Nanobody design against an HTH cro/C1-type domain

A phenylalanine in a loop is the only aromatic residue at this site on an HTH cro/C1-type domain-containing protein from Eubacteriales. Nearby helices supply aliphatic, polar and charged side chains. All structures and changes in binding described here came from computation, and none was measured.

Target: MTDSRKLKAVIIEKGFTQDQIAELIGMSSATFSYKLNNKVEFKASEILIISKVLELTTQQTMDIFFAENVENKSTKLSAST

Starting nanobody: QVQLVQSGGGLVQAGGSLRLSCAASVRISSLQSMGWYRQAPGKQRELVADIFRDGDIIYADSGKGRFTISRDNAKNTVYLQMNRLKPEDTAVYYCHALYTSGGPTLAWGQGTQVTVSS

Predicted starting complex, target first:
Amino acid sequence: MTDSRKLKAVIIEKGFTQDQIAELIGMSSATFSYKLNNKVEFKASEILIISKVLELTTQQTMDIFFAENVENKSTKLSAST
Amino acid sequence: QVQLVQSGGGLVQAGGSLRLSCAASVRISSLQSMGWYRQAPGKQRELVADIFRDGDIIYADSGKGRFTISRDNAKNTVYLQMNRLKPEDTAVYYCHALYTSGGPTLAWGQGTQVTVSS
């Protein structure tokens, strides 16, 4: 589960736009927005690219992309097929 | 202002190999990353491989196990070795660099056609 607020904040803090991040991972801006809003999870390969591009620490990567204590994450997982 | 000049590419039969080169106008150790993207007709540009200044490498799934990215800091050049090429690898291949002097900026090479015939 992605912490959308933390990810948006880091993108802005580093001076990127969401469009630039989407371009860097080979994804449309619409698809990036969909994943950013937890409609679909980021793939491991996408998380790695984003983490390297934004120069995230291991802790930041875990806090942003592996937010296990977020109430919405368990509900979304149970709603898949 | 970073300039990227590509070389390599061309026509090859399926199962063949090609090596792409990309020379930068600046020290590549000062760039956050360099790598390769590709765009097939009617498709969005997609990542192929990235190499970061700390030496970490990321490969897209489509070329994993067949493609190898490497760099030569002394020559300011990044290479993409493509083996066991398939017709679906046919695309225009773009070198890119990410640098952050004065904010994040992406630089792109001119593109090189890779055509894999079956």

Numbering is sequential along each chain and follows no antibody scheme. Every replacement was made in the binder, and each mutant was built on and compared with the baseline, the best design up to that point.

Mutant 1. Where R53→Y and L106→G were made, predicted affinity slipped. In CDR2, R53 had formed a salt bridge with target E55, while L106 in CDR3 had rested on target E23 and L24. Tyrosine lacks the charge and glycine has no side chain, so either could have been responsible. No reliable pose emerged.

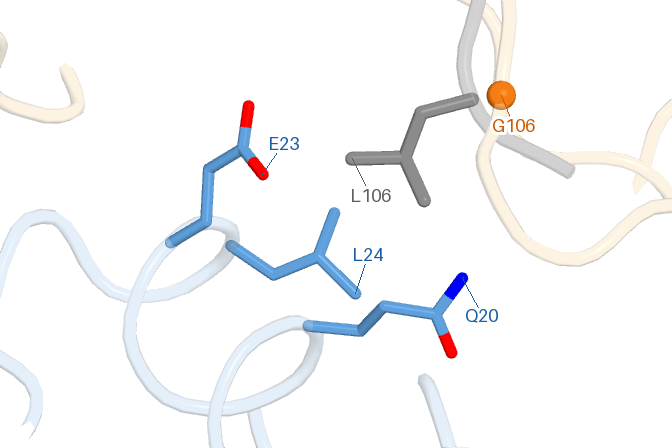
L106→G laid onto the baseline pose by target Q20, E23 and L24, with the old side chain gray, the new orange and target residues blue. In every panel, a dashed line is a polar contact in that particular model; a bond that most other predictions lack is treated as absent in the text.

Mutant 2. Basically, Q32→F with P104→V pushed predicted binding downward. Q32 in CDR1 had hydrogen-bonded to the backbone of target V53, which a phenylalanine side chain cannot do. P104 in CDR3 had lain against target G15 and F16, and valine may have loosened that loop. The mutant's placement was too uncertain to read new contacts.

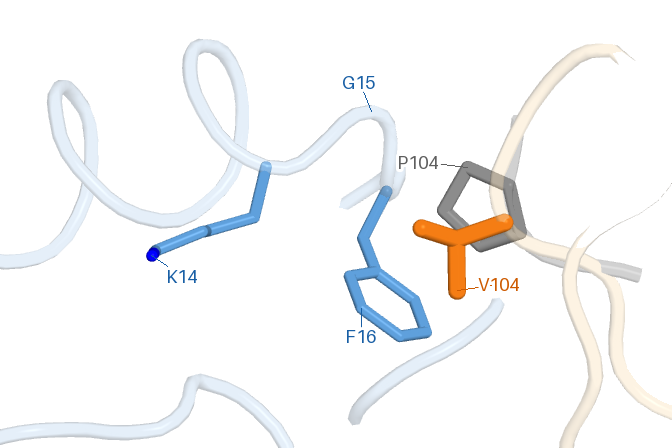
P104→V near target K14, G15 and F16.

Mutant 3. With F52→M, R53→H and I58→T, the modelled interaction suffered. In this CDR2 stretch, F52 had touched target K52, R53 had paired with target E55, and I58 had covered target L48, I49 and K52. The replacements reduced both hydrophobic surface and positive charge, but their effects could not be separated, and the pose was unresolved.

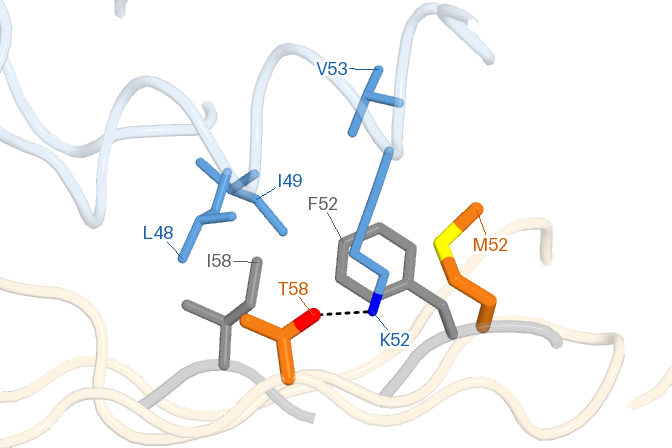
I58→T and F52→M near target L48, I49, K52 and V53.

Mutant 4. The Q32→Y binder was predicted to engage the target less strongly than the baseline did. Glutamine had lain against target E55 while bonding to the V53 backbone. With no dependable pose, the cause was a matter of inference: a slim, flexible amide probably fitted where a rigid ring did not.

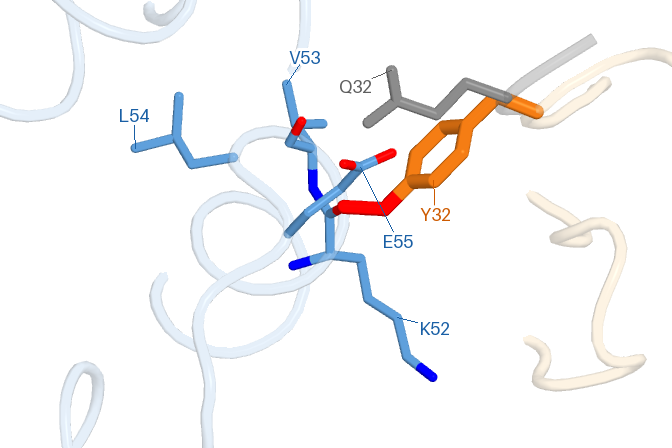
Q32→Y near target K52, V53, L54 and E55.

Mutant 5. The S101→G mutant, set against the baseline, was predicted to bind about equally well. Neither serine nor glycine at this CDR3 position kept steady contact with the target, so the hydroxyl appeared dispensable. The baseline was retained.

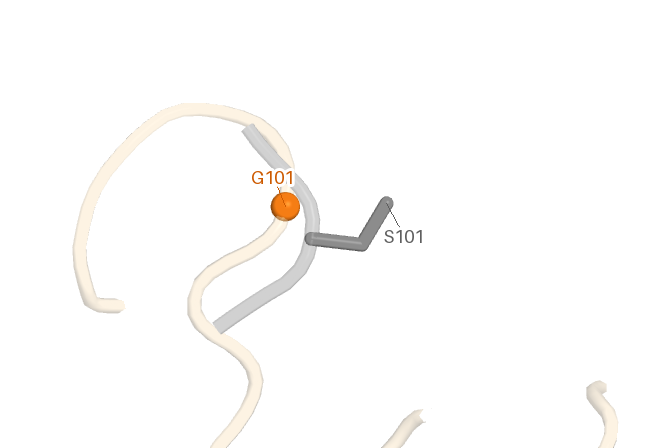
S101→G, with no target residue close enough to draw.

Mutant 6. Where L98→W, P104→G and L106→P were combined, computed affinity fell. These CDR3 residues had lined one stretch of the target: L98 on F16 and V53, P104 on G15 and F16, and L106 on E23 and L24. Added bulk or a relocated proline could have distorted the loop, though no trustworthy pose was available to show it.

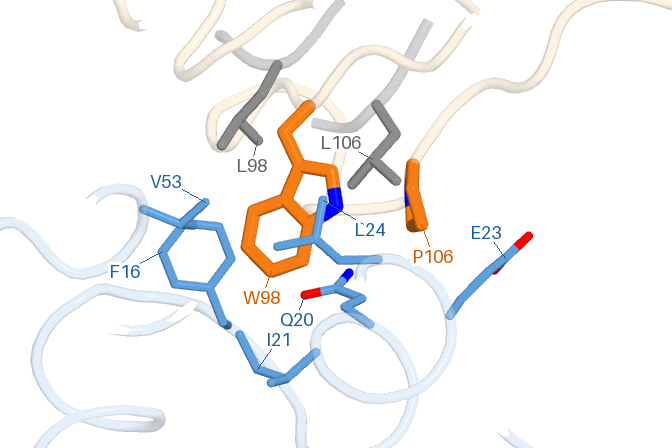
L98→W and L106→P near target F16, Q20, I21, E23, L24 and V53.

Mutant 7. F52→V with D54→E moved predicted binding downward. Both CDR2 positions had held target K52, F52 by packing and D54 by a salt bridge. Valine offers less surface, and glutamate carries the same charge farther out, so either might have spoiled the fit around the lysine. The complex could not be modelled with confidence.

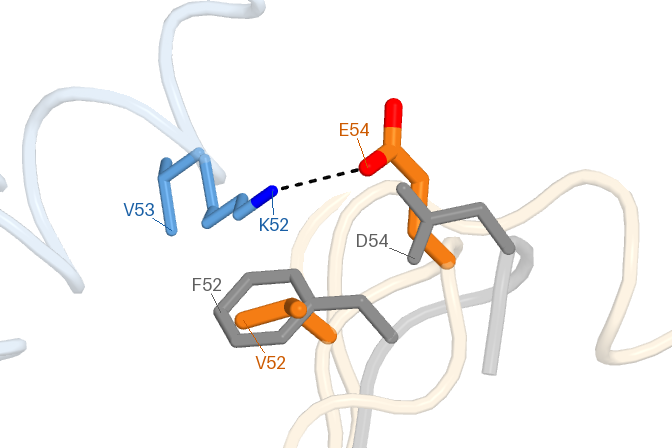
F52→V and D54→E near target K52 and V53.

Mutant 8. Under F52→W, H96→T and L98→Q, the predicted interaction weakened. F52 had met target K52, H96 in CDR3 had only grazed target L24, and L98 had sat on target F16 and V53. A polar amide seemed ill suited to that hydrophobic pair, but the larger ring at 52 or the loss of histidine could also have mattered. The pose remained uncertain.

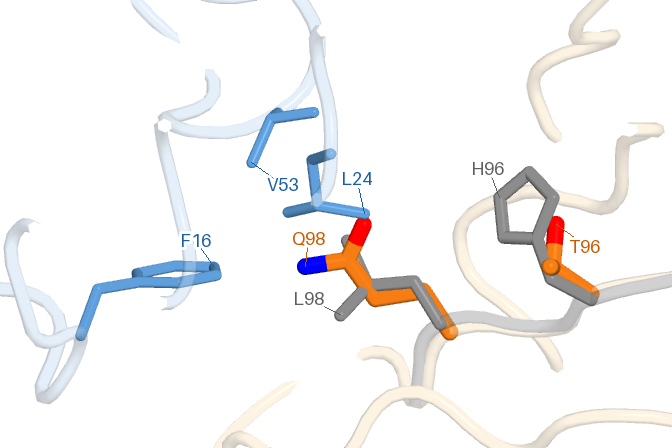
L98→Q and H96→T laid onto the baseline pose by target F16, L24 and V53.

Mutant 9. With L98→F alone, the binder was predicted to engage less strongly than the baseline. Phenylalanine kept the hydrophobic character that leucine had presented to target F16 and V53, yet gave no convincing pose. Shape therefore seemed to matter here as well as hydrophobicity.

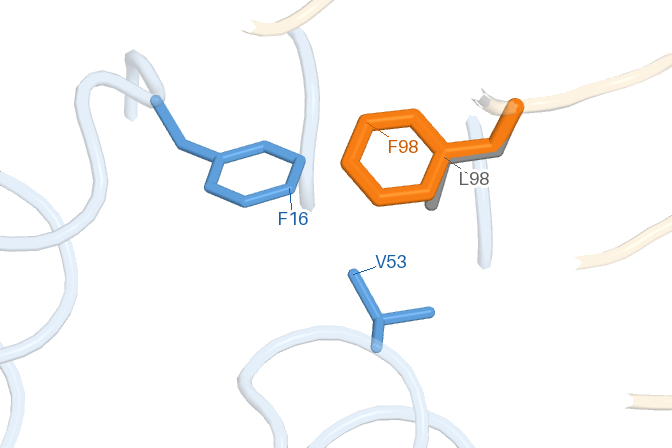
L98→F laid onto the baseline pose by target F16 and V53.

Mutant 10. The P104→G mutant was a weaker predicted binder than the baseline and had no settled pose. Glycine removed the ring that had touched target G15 and F16, and it also freed the backbone. In this version of CDR3, proline may have supplied both packing and stiffness.

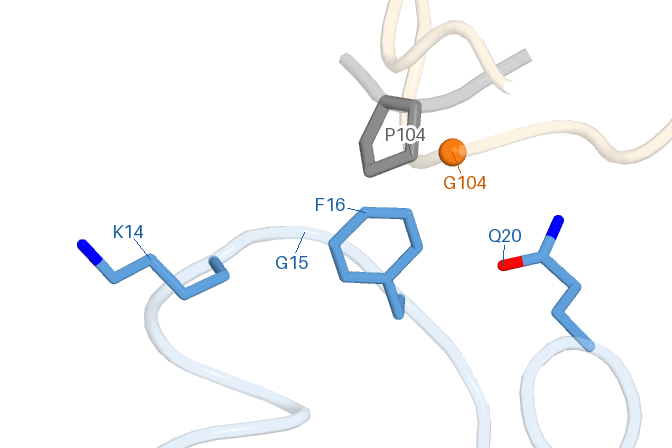
P104→G near target K14, G15, F16 and Q20.

Mutant 11. Where I58→L, L98→Y and L106→D were introduced, modelled affinity dropped. The first altered the branching against target L48, I49 and K52, and the second brought a ring to the position facing F16 and V53. The third put an acid where leucine had touched target E23, inviting repulsion. No reliable pose helped to apportion the loss.

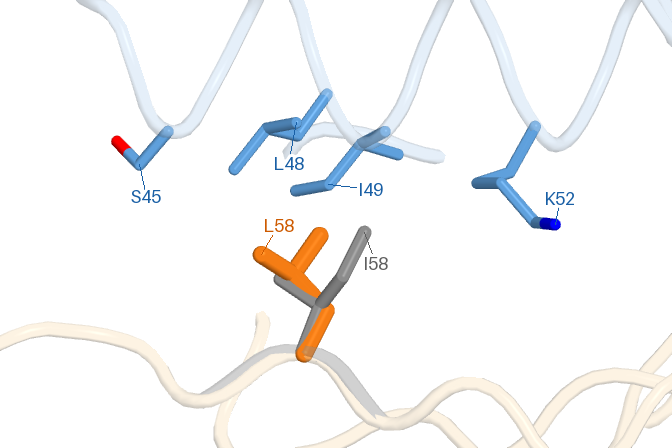
I58→L laid onto the baseline pose by target S45, L48, I49 and K52.

Mutant 12. Basically, T100→R with G102→S pushed predicted binding upward. Neither CDR3 position had been in steady contact. R100 now hydrogen-bonded to the backbone of target K14, while S102 still made no lasting contact. Arginine's reach was the likelier explanation, although serine could have influenced the loop's shape. Both replacements entered the baseline.

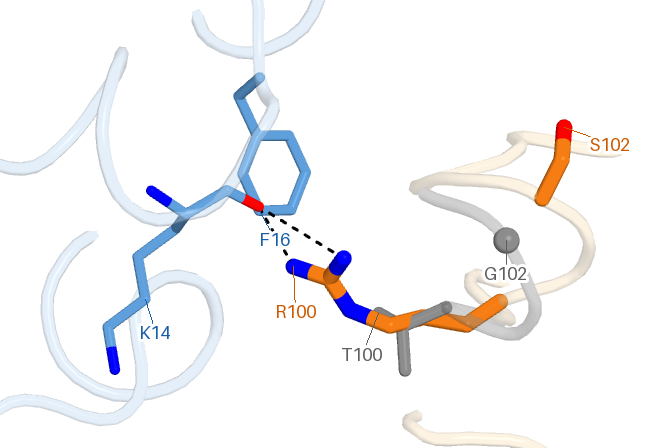
T100→R and G102→S near target K14 and F16.

Mutant 13. With D50→L, Y99→K and S101→Y, the computed interaction benefited. In CDR2, D50 had brushed target I49, and L50 lightly touched both L24 and I49, plausibly a better match for those nonpolar side chains. Positions 99 and 101 in CDR3 had no steady contact before or after. R100 gained packing on target F16 and a hydrogen bond to the V53 backbone, while L98 left V53. No single replacement could be credited, and all three were carried forward.

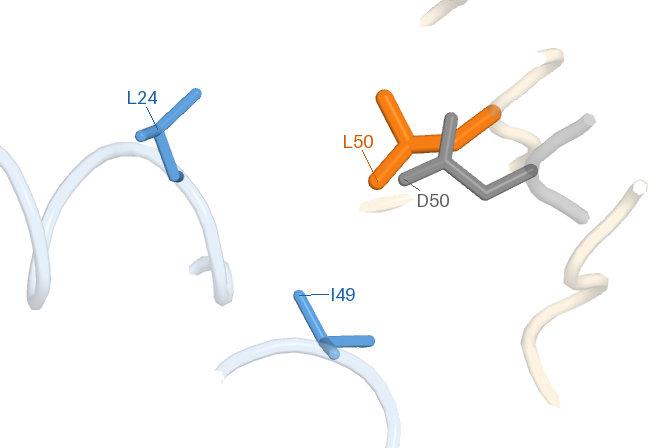
D50→L near target L24 and I49.

Mutant 14. The I58→L, L98→I binder was predicted to engage far less strongly than the baseline. Position 58 kept target I49 but lost L48, and position 98 moved from target F16 to L24 and V53. Q32 gained contact with target E55, but R100 lost its bond to V53 and L106 came off E23. Merely exchanging isomers had apparently been enough to disturb the fit.

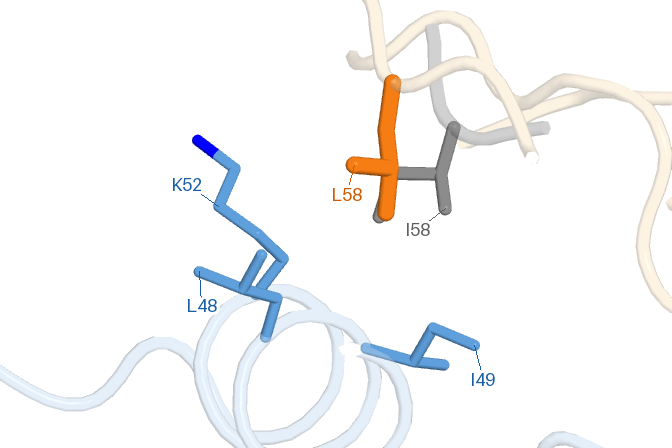
I58→L near target L48, I49 and K52.

Mutant 15. The I58→R, L98→R mutant, set against the baseline, was a far weaker predicted binder. R58 bonded to the backbone of target I25 and kept I49, but gave up L48. R98 left target F16 to lie against V53 and bond to its backbone. Elsewhere, binder Y37 and R45 gained polar contacts with target E23, and Y101 with E55. However, Q32 lost its bond to V53, and Y37 and H96 stopped packing on L24. The new polar contacts seemed a poor exchange for hydrophobic packing.

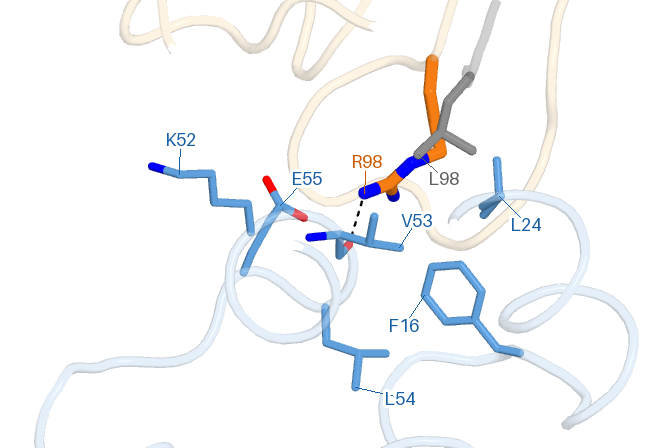
L98→R near target F16, L24, K52, V53, L54 and E55.

Mutant 16. Where L106→N was made, predicted affinity climbed. Leucine had simply lain against target Q20, E23 and L24. Asparagine gave up L24 but hydrogen-bonded to the Q20 backbone and the Q20 and E23 side chains, suggesting that a neutral amide suited this polar helix face. Binder Q32 gained packing on F16 and a bond to E55, and L50 settled onto L24. P104 left G15 and F16, and R100 released the V53 backbone. N106 joined the baseline.

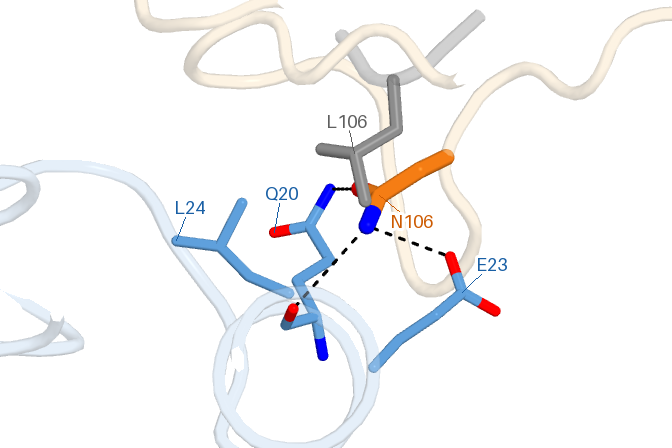
L106→N near target Q20, E23 and L24.

Mutant 17. L98→R with R100→H drove predicted binding sharply downward. L98 had been resting on target F16 and Q20, while R100 had bonded to the K14 backbone, lain on F16 and paired with E55. Histidine is shorter and mostly neutral, and arginine at 98 brought charge to a packing position. Either might explain the absence of a credible pose.

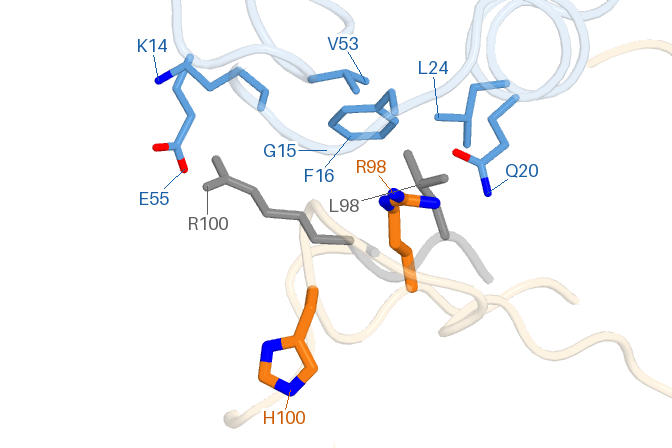
L98→R and R100→H near target K14, G15, F16, Q20, L24, V53 and E55.

Mutant 18. With R53→L and R100→F, the modelled interaction suffered greatly. Both arginines had formed salt bridges with target E55, which neither replacement could do. Phenylalanine also lacked a side-chain donor for the target's K14 backbone. These losses were plausible causes, but the pose was too doubtful to confirm them.

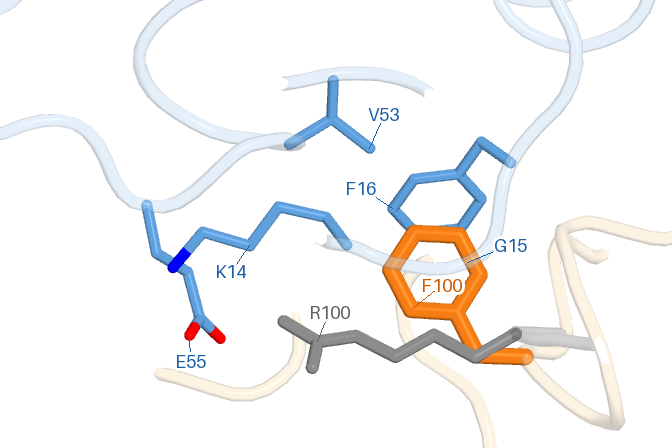
R100→F laid onto the baseline pose by target K14, G15, F16, V53 and E55.

Mutant 19. The H96→D, R100→K, Y101→I binder was predicted to engage far less strongly than the baseline. H96 had bonded to target E23 and packed on L24, whereas aspartate only skimmed L24. K100 kept the salt bridge to target E55 but lost K14 and F16. Y101 had by then been lying on target K14 and G15, with a backbone bond to G15, and isoleucine held none of this. N106 also lost its packing on Q20 and its bond to E23. The blame could not be divided, but charge alone did not reproduce arginine's contacts.

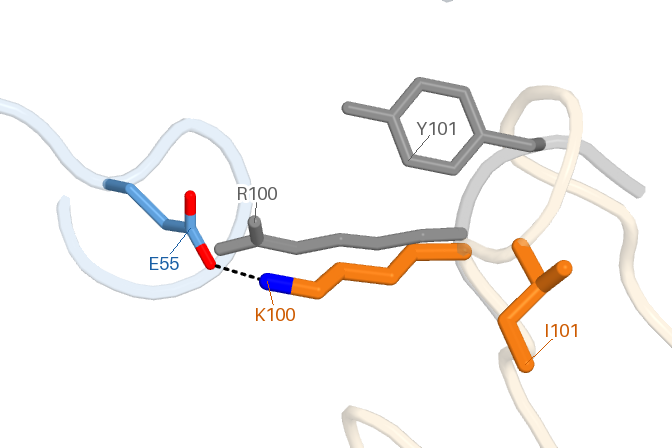
R100→K and Y101→I near target E55, with the old binder laid onto the new pose.

The best design was mutant 16, carrying D50→L, Y99→K, T100→R, S101→Y, G102→S and L106→N. It was predicted to bind far better than the starting nanobody, with a confidently modelled interface.

Final nanobody: QVQLVQSGGGLVQAGGSLRLSCAASVRISSLQSMGWYRQAPGKQRELVALIFRDGDIIYADSGKGRFTISRDNAKNTVYLQMNRLKPEDTAVYYCHALKRYSGPTNAWGQGTQVTVSS

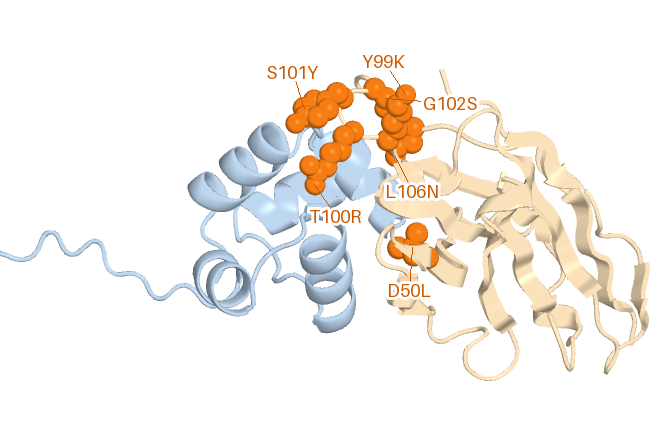
The final complex, with the target pale blue, the binder pale orange and side chains that differ from the start as orange spheres.

The predictions favored a close aliphatic fit on the target's hydrophobic residues, with binder L98 on F16, I58 on L48 and I49, and L50 on L24 and I49. Framework Y37 added a ring against L24 and a bond to its backbone. Target K52 was best served by binder F52 and the acids D54 and D56, and target E55 by R53, R100 and the amide of Q32. Arginine at 100 also reached target F16 and the K14 backbone, alongside the ring of Y101.

At target Q20 and E23, the predictions favored neutral hydrogen-bonding groups, most clearly asparagine at 106, supported by binder H96, S102, the G103 backbone and framework W108. They argued against aromatics at 32 or 98, and against glycine at 104 in the starting loop. On the weaker evidence of combined replacements, they also discouraged changing I58, putting charge at 98, placing acids near target E23, or giving up either arginine facing target E55.